# Fitting an antibody Fv to an ArsR family regulator

The site on this ArsR family transcriptional regulator, from a Candidatus Aenigmatarchaeota archaeon, mixes hydrophobic side chains with acidic and basic ones. A binder has to cover the greasy patches without stranding the neighboring charges away from water or a partner.

Target sequence: MKPNEYLDEISYLFASSLSRKILIAIDILSFTTPTVIAKIIKTSPSNVSTKLIKLREKGLVVCLTPERKKGRIYGLTKKGEYVIKFFDGYKAELNLNRELFEIKYVGSKIKRL

Starting Fv: VH: QVQLQESGPGLVAPSQSLSITCTVSGFSLTLYKINWVRQPPGKGLEWLGMIIGSGYTAYNSALKSRLSISKDNSKSQVFLKMNSLHTDDTARYYCARIEYNQMMYWGQGTTLTVSS VL: DIVLTQSPASLSASVGETVTITCRASGNVPGIIAWYQQKQGKSPQLLVYYGSYLDDGVPSRFSGSGSGTQYSLKINSLQPDDFGSYYCQHNFNFPFTFGGGTKLEIK

Predicted structure:
Amino acid sequence: MKPNEYLDEISYLFASSLSRKILIAIDILSFTTPTVIAKIIKTSPSNVSTKLIKLREKGLVVCLTPERKKGRIYGLTKKGEYVIKFFDGYKAELNLNRELFEIKYVGSKIKRL
Amino acid sequence: QVQLQESGPGLVAPSQSLSITCTVSGFSLTLYKINWVRQPPGKGLEWLGMIIGSGYTAYNSALKSRLSISKDNSKSQVFLKMNSLHTDDTARYYCARIEYNQMMYWGQGTTLTVSS
Amino acid sequence: DIVLTQSPASLSASVGETVTITCRASGNVPGIIAWYQQKQGKSPQLLVYYGSYLDDGVPSRFSGSGSGTQYSLKINSLQPDDFGSYYCQHNFNFPFTFGGGTKLEIK
Repeated sequence: MKPNEYLDEISYLFASSLSRKILIAIDILSFTTPTVIAKIIKTSPSNVSTKLIKLREKGLVVCLTPERKKGRIYGLTKKGEYVIKFFDGYKAELNLNRELFEIKYVGSKIKRL
Repeated sequence: QVQLQESGPGLVAPSQSLSITCTVSGFSLTLYKINWVRQPPGKGLEWLGMIIGSGYTAYNSALKSRLSISKDNSKSQVFLKMNSLHTDDTARYYCARIEYNQMMYWGQGTTLTVSS
Repeated sequence: DIVLTQSPASLSASVGETVTITCRASGNVPGIIAWYQQKQGKSPQLLVYYGSYLDDGVPSRFSGSGSGTQYSLKINSLQPDDFGSYYCQHNFNFPFTFGGGTKLEIK
């Protein structure tokens, strides 16, 4: 097993439960908004937006719609997708009771975006 | 090394059912999403559906009543099943791994011919 | 369903020319467009994702651009290896759809 070159980013995600949940939500949904993330992980949109700033600074997410003032859409970078794979167990926990809600909600929300 | 390989019956009569298997290697099906795409001879690409790491599925709305996607994580296999085949279902069928939200590793595809 | 209309359906060009392929969406797909290349008898290969990002190993003579409902793929200084079919695709909402394709042939 080779040393991970993103050790700083992994350590940050290991220490920040909210940041992990945000990345997992984006990974599962492929792309989403702070409002949808906040609903899924049961926190405020402002908490999500604050963490997205940090995640973007670490190069883990990208804003796909930088021109929008509201309803910005975020996706994972290549680094973000690689790093979140170290947290597969958290995906399973987040997914248990949300699988049906998430797929239905993503479809509905994406149509309105 | 990431590889996907499709296998299927080749020739099937109308009204019968199709089962195509995508066998993957070099990654875990619990971590990655798999798409199914088909291409009729001389025509473009059509998305059929996907299965995500947790096993949840989504389908092309026009085909949803006839499609089923499932997987066996321990065998590294994804299955595409389609009922009530028509001659219009004649195509090359691909499985593909999604990476980077839109990035895909593609299998070589397998041809299905639906003919009486 | 969002329909992607590619233009032109076919195109003849010489090595060294610059070509542009367009993709018009019937509804807004906020930059969530990919471009694929398919050579005859082969599987599709990703070129561009998120509208303008090049996949690893794709030559810089390829570029994607656009926003909203209008997207394009530009190929500068065509090489022999660039001839084949090109498809745009969105995965903004279900169902995901592909454009009808553009066949790029040597003149």

All structures and binding effects here are computed, and none is measured. Numbering is sequential along each chain and follows no antibody scheme. Binder residues are labeled heavy or light, and each design builds on the baseline, the best design so far.

## The light CDR2 and the charged patch beside it

Design 1 is light Y50->I. The tyrosine rests against target V62 and L64 and hydrogen bonds to the backbone of target L76. On the prediction, I'd call it a loser for binding by a wide margin. The variant has no reliable pose, so its contacts are unknown. Isoleucine keeps the hydrophobic character, but it has no hydroxyl and probably lacks the reach that this spot requires.

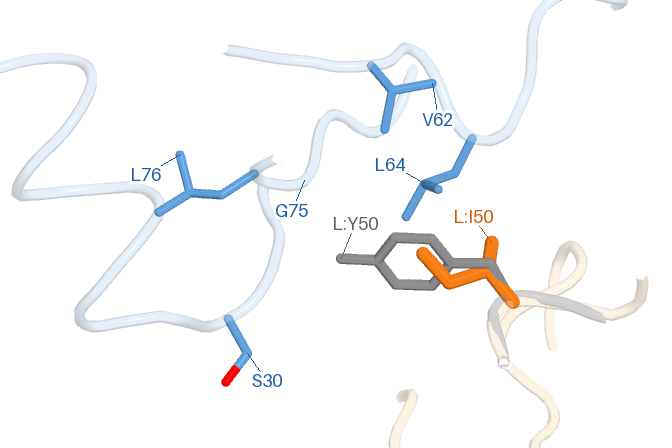
Light Y50->I laid onto the earlier pose by target V62, L64 and L76, with the old side chain gray, the new one orange and target residues blue. These views use one predicted model apiece and draw its polar contacts as dashes; the description keeps to bonds found in a majority of the models.

Design 2 combines heavy I52->T + heavy Q102->R + light D55->E. The isoleucine grazes target I103, the glutamine has no steady partner, and the aspartate only just reaches target K78. Modeling suggests that the binder gains affinity, and this becomes the baseline.

In a shifted pose, light E55 forms a salt bridge with target K78, and heavy R102 forms one with target E81 despite lying near the positive K78. Heavy T52 meets target F101, heavy Y100 gains target D27 and L76, and light I32 leaves target L64. Longer side chains reaching opposite charges plausibly help, though no substitution is tested alone.

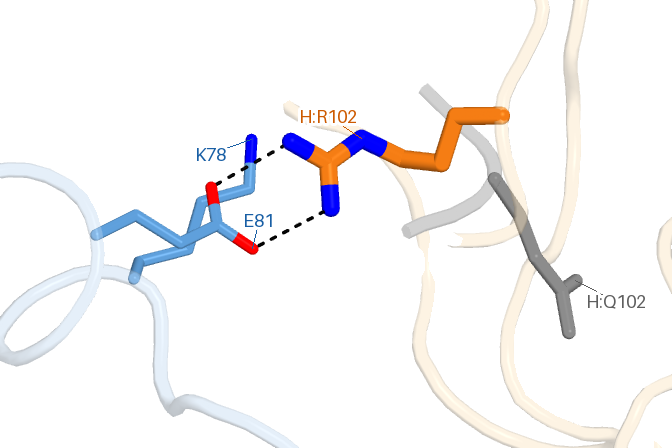
Heavy Q102->R with target K78 and E81.

## The light chain's hydrophobic face

Design 3 is light F94->Y, at a CDR3 ring that lies against target F101. Predicted recognition of the target is poorer. The pose shifts and the tyrosine finds no steady contact, while light P30 loses target R68 and light I32 regains target L64. The added hydroxyl may be hard to accommodate where the plain ring sits.

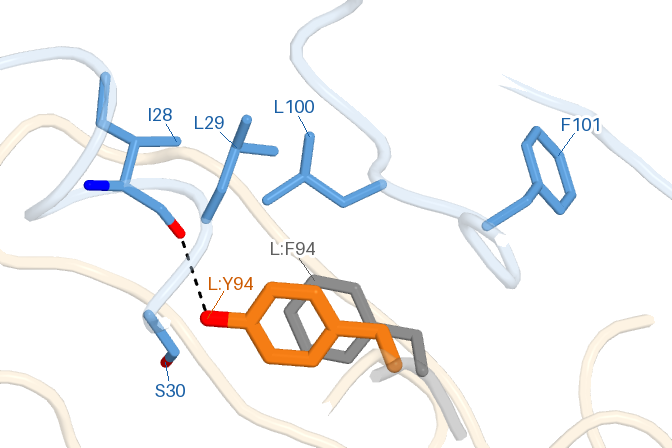
Light F94->Y, overlaid in the new pose, with target I28, L29, L100 and F101.

Design 4 is light Y49->H + light Y50->V + light N93->G. The framework tyrosine at 49 leans on target K78, its neighbor covers target L64, and the asparagine has no lasting contact. Carrying these, the binder is expected to attach far less firmly. It adopts a different pose, where light H49 has no steady partner, light V50 skims target L64 and light G93 skims target L29. Shrinking both tyrosines is a likely cause, but the glycine may also loosen its loop.

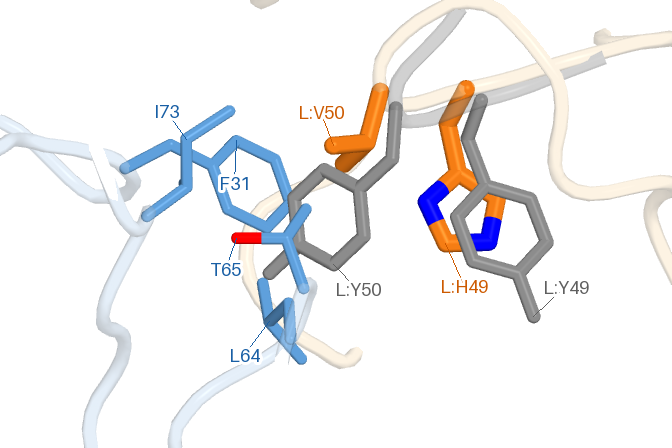
Light Y49->H + light Y50->V, overlaid in the new pose, with target F31, L64, T65 and I73.

Design 5 is light P30->Q, replacing a CDR1 proline that sits against target R68 and I73. I'd call this a predicted loser, and a large one. The glutamine hydrogen bonds to target T33 and makes a backbone hydrogen bond with target R68, but in a different pose. Those bonds apparently do not repay the loss of proline's compact shape and rigidity.

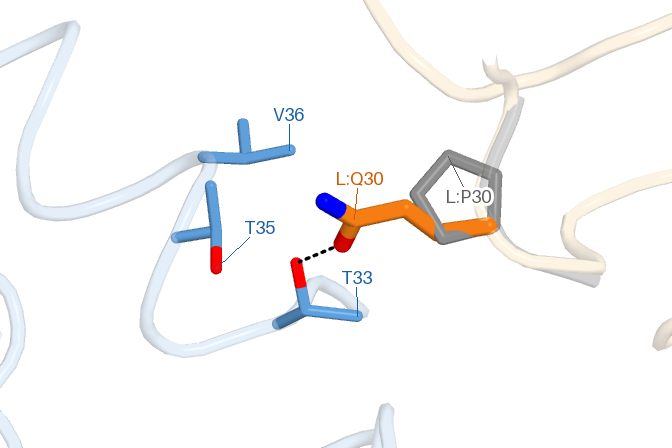
Light P30->Q, overlaid in the new pose, with target T33, T35 and V36.

Design 6, light P30->E, puts an acid where the proline meets target R68 and I73. Modeling suggests a large loss of affinity. No dependable pose emerges, even with an arginine nearby as a possible partner. Together with the glutamine result, this suggests that shape matters more here than polar pairing.

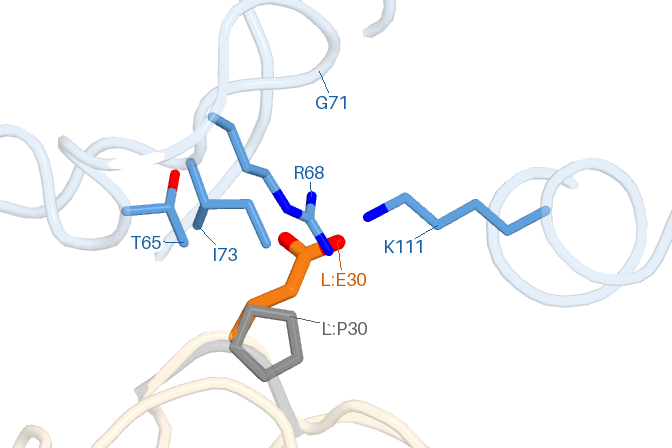
Light P30->E laid onto the earlier pose by target R68, I73 and K111.

Design 7 is light I32->R, at the CDR1 residue resting on target F31. Computed recognition is much poorer, and the binder settles into no clear pose. A long, charged side chain is probably costly to bury in this hydrophobic spot.

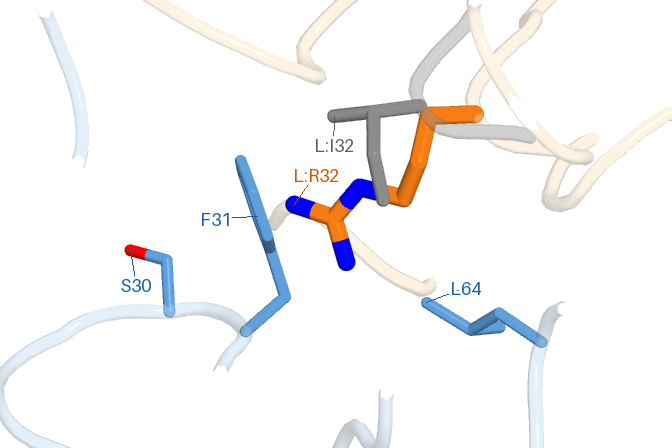
Light I32->R with target S30, F31 and L64.

Design 8 is heavy Y56->I + light I32->A + light F92->W. The tyrosine contacts target R98 and F101, the isoleucine target F31, and the phenylalanine target I73 and K111. With these substitutions, the binder is predicted to attach less firmly. Light A32 still touches target F31 and light W92 covers target F31 and I73, but heavy I56 has no steady contact. The lost tyrosine packing could explain the decline, although the light substitutions may share the cost.

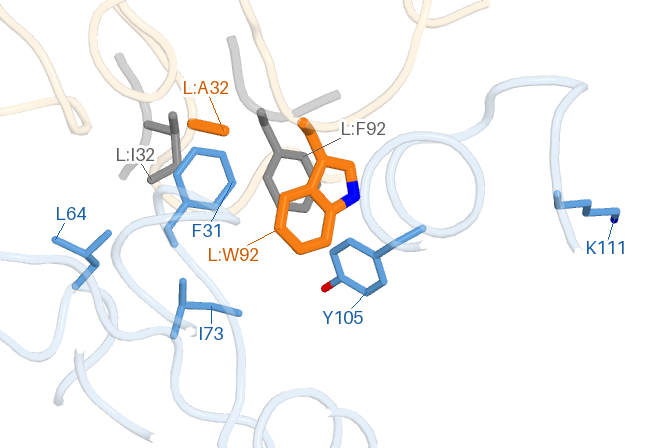
Light F92->W + light I32->A with target F31, I73 and K111.

## The heavy CDR3 and the surrounding loops

Design 9 is heavy Y56->F + heavy Y100->W + light P30->L. Heavy Y100 hydrogen bonds to target D27 and nestles among target D27, S30, L76 and E81. Heavy Y56 touches target R98 and F101, and light P30 touches target R68 and I73. From the model, I'd call the combination a severe loser for binding. There is no trustworthy pose to inspect. Both hydroxyls are gone, but the earlier proline substitutions suggest that light L30 alone could be enough.

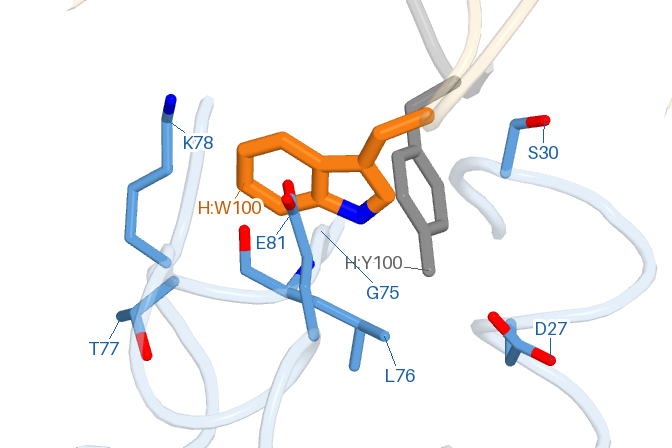
Heavy Y100->W laid onto the earlier pose by target D27, S30, L76 and E81.

Design 10 is heavy Y100->H + light Y49->H + light N91->T, changing residues that contact target D27, K78 and F31, respectively. Modeling suggests that affinity falls steeply. The binder cannot be placed with confidence. Histidine is shorter and more polar than tyrosine and may fill neither site, but its effect cannot be separated from the threonine's.

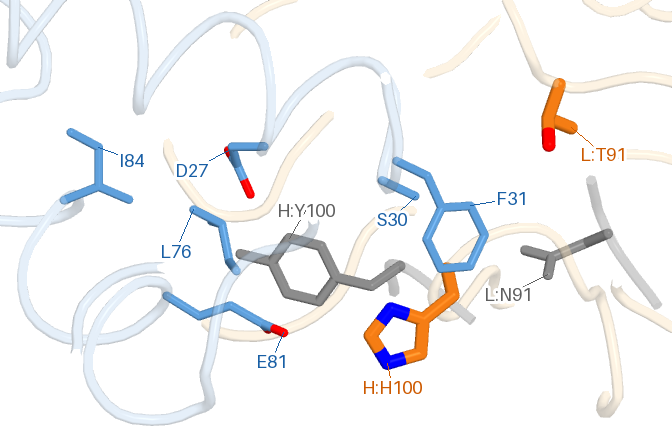
Heavy Y100->H + light N91->T with target D27, S30, F31 and E81.

Design 11 is heavy Y100->I + light N28->R + light Y53->F. Besides the tyrosine bonded to target D27, it changes an asparagine that brushes target R68 and a tyrosine that brushes target V62. In this variant, predicted recognition is poorer.

Heavy I100 keeps target S30 and E81, with a backbone hydrogen bond to S30, but gives up target D27 and L76. Light F53 settles on target V62, and light R28 has no steady partner. Elsewhere, heavy E99 approaches the like-charged target E81, and light-chain packing on target R68 and I73 is reduced. Losing the bond to target D27 is one plausible cost among several.

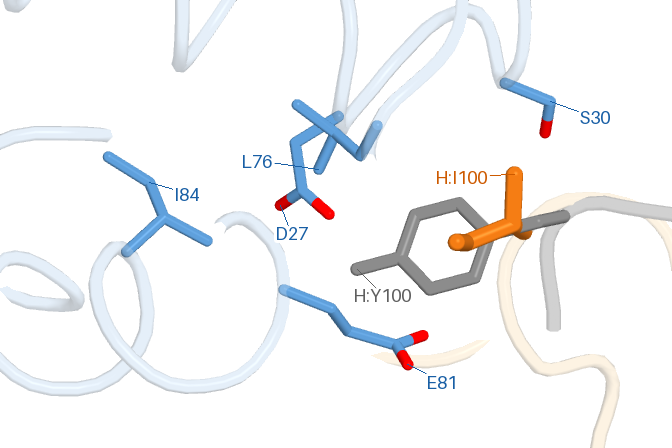
Heavy Y100->I with target D27, S30, L76 and E81.

## The heavy CDR2 and the light CDR1 and CDR3

Design 12 is heavy T52->I + heavy M103->F + light G31->S. The threonine touches target F101, while the other two have no regular contact. Carrying these, the binder is expected to attach more firmly, and it becomes the baseline.

Light S31 lies against target L64 and hydrogen bonds to its backbone. Neither new heavy residue engages the target steadily, and a salt bridge from light D56 to target K78 disappears. The serine offers the most visible explanation, since a small polar side chain can satisfy exposed backbone, but indirect effects of the other two remain possible.

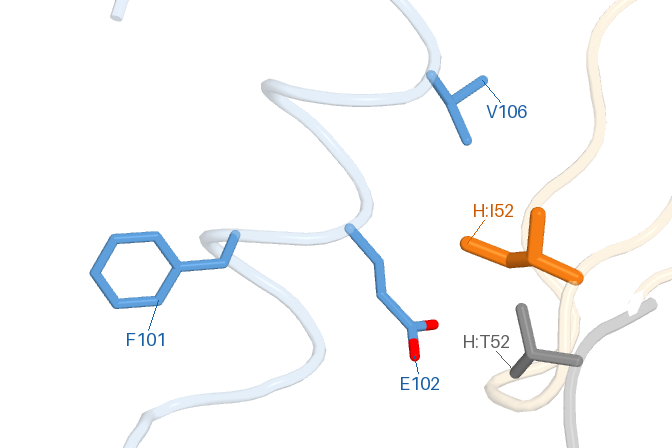
Heavy T52->I with target F101, E102 and V106.

Design 13 is heavy I52->T + light Y53->R + light F94->Y. In this baseline the isoleucine has no steady partner, the tyrosine grazes target V62, and the phenylalanine lies on target Y105 and V106. I'd call it a major loser for predicted binding.

Light Y94 hydrogen bonds to the backbone of target I28 and touches target L29 and L100, while the other new residues stay unengaged. The shifted pose adds some heavy-chain contacts but separates heavy Y100 from target D27 and S30. As in design 3, the added hydroxyl may favor a less productive placement, though here it is not isolated.

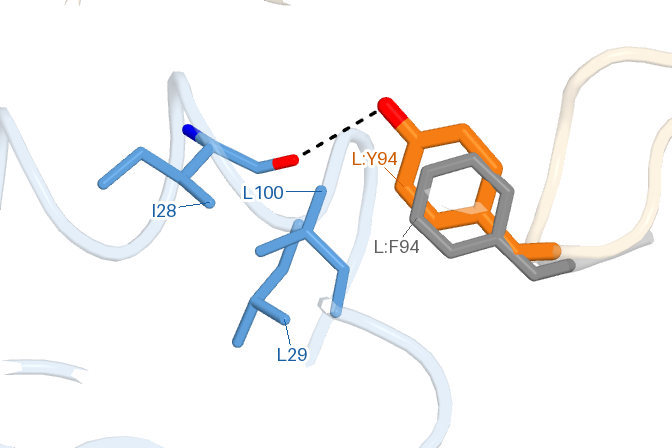
Light F94->Y, overlaid in the new pose, with target I28, L29 and L100.

Design 14 is light I32->L, exchanging the residue on target F31 for its isomer. Modeling suggests that the binder loses a great deal of affinity. Leucine still contacts target F31, but the pose shifts and light F92 loses target I73. Altered branching may disturb the neighbors in this baseline, although the contacts hardly explain so large an effect.

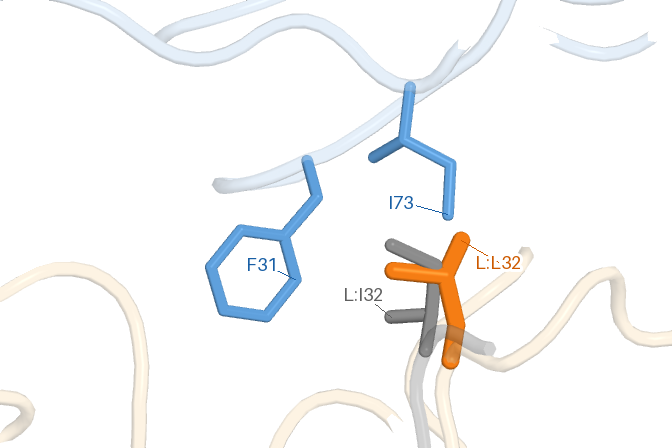
Light I32->L, overlaid in the new pose, with target F31 and I73.

Design 15 is light N91->G, removing a CDR3 side chain that now only brushes target F31. Predicted recognition is better, and the glycine is carried into the baseline. Its own contact remains marginal. Across the interface, heavy K33 gains a salt bridge with target E102 and heavy I52 meets target E99 and I103, while light F92 loses target I73. Extra room or backbone freedom probably lets the heavy chain seat against this target helix.

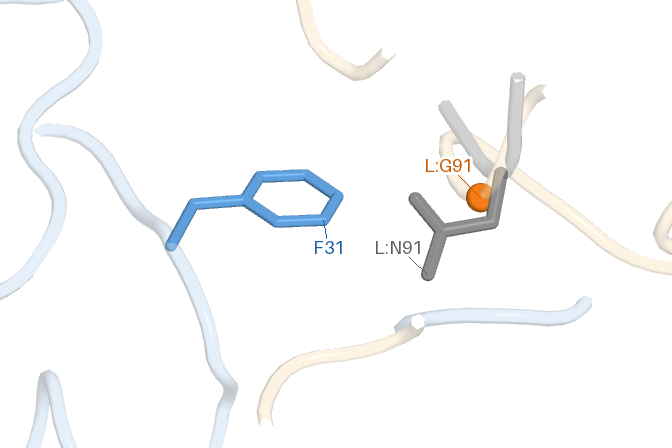
Light N91->G with target F31.

Design 16 is light G91->Q, at the same glancing contact with target F31. With glutamine, the binder is predicted to attach much less firmly. The local contact stays marginal, but the pose shifts. Heavy K33 and I52 lose their new partners, and heavy I52 and light F94 move onto target F101. Glycine outperforms both amides, which suggests that bulk here hinders seating elsewhere.

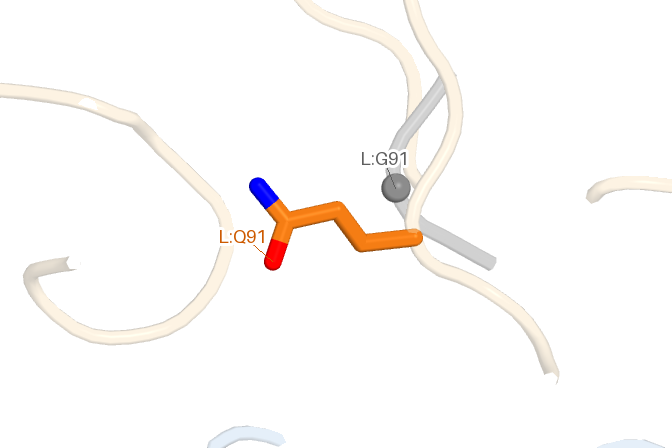
Light G91->Q, with no target residue close enough to draw.

Design 17 is heavy Y56->W + light N28->Q + light F94->Q. The tyrosine covers target E99 and L100, and the asparagine skims target R68. The phenylalanine fits against target I103, V106 and G107, with a backbone-to-backbone hydrogen bond to V106. I'd call this a loser for modeled binding. Neither glutamine holds a contact, and heavy W56 touches target I103 as heavy I52 loses it. Stripping the light F94 ring from a hydrophobic surface is a likely contributor.

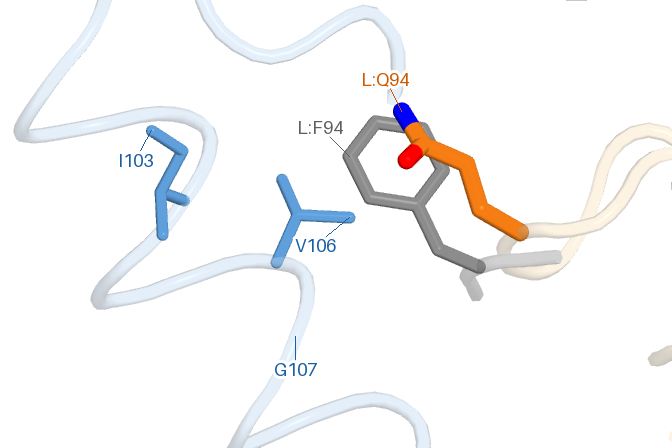
Light F94->Q with target I103, V106 and G107.

Design 18 repeats light I32->L against target F31, now with light G91 present. Modeling suggests that the binder retains about the same affinity, and the baseline stays. Leucine touches both target F31 and L64. The contrast with design 14 suggests that the glycine makes room for a different branching pattern.

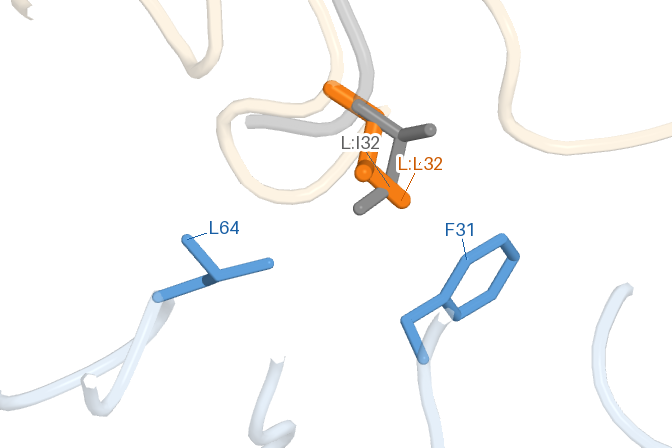
Light I32->L with target F31 and L64.

## The whole interface

Design 15 is the best overall, with a confidently modeled interface and far better predicted binding than the start. It carries heavy Q102->R + heavy M103->F + light G31->S + light D55->E + light N91->G, with heavy position 52 back at isoleucine.

Final Fv: VH: QVQLQESGPGLVAPSQSLSITCTVSGFSLTLYKINWVRQPPGKGLEWLGMIIGSGYTAYNSALKSRLSISKDNSKSQVFLKMNSLHTDDTARYYCARIEYNRFMYWGQGTTLTVSS VL: DIVLTQSPASLSASVGETVTITCRASGNVPSIIAWYQQKQGKSPQLLVYYGSYLEDGVPSRFSGSGSGTQYSLKINSLQPDDFGSYYCQHGFNFPFTFGGGTKLEIK

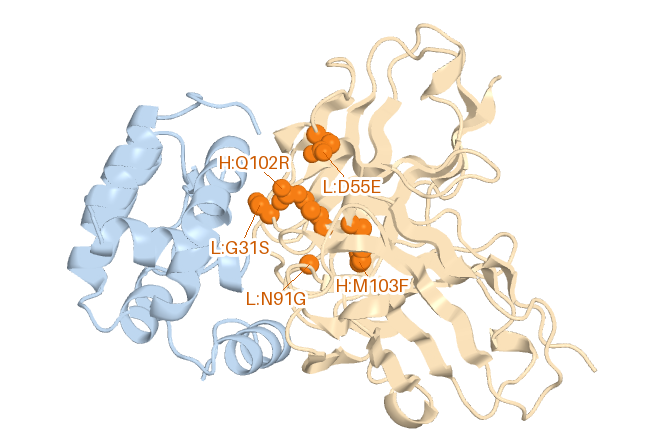
The final complex, with the target pale blue, the binder pale orange and side chains that differ from the start as orange spheres.

The predictions favor tyrosine where a ring can pack beside a hydrogen-bond partner: heavy Y100 at target D27, and light Y50 at target V62, L64 and the L76 backbone. They favor plain phenylalanine at light 94 against target I103 and V106, proline at light 30 against target I73, and a branched hydrophobe at light 32 against target F31, with glycine at light 91.

Other preferences rest on grouped substitutions or modeled contacts. Opposite charges pair heavy R102 with target E81, light E55 with target K78, and heavy K33 with target E102. The small light S31 bonds to the target L64 backbone, and aromatic heavy Y56, light Y49 and light F92 extend the packing.

The predictions argue against shrinking the contact tyrosines, adding polarity at light 30 or 94, placing arginine at light 32, or adding bulk at light 91. Even a conservative substitution needs judging in its current background, and a new hydrogen bond may not repay a disturbed pose.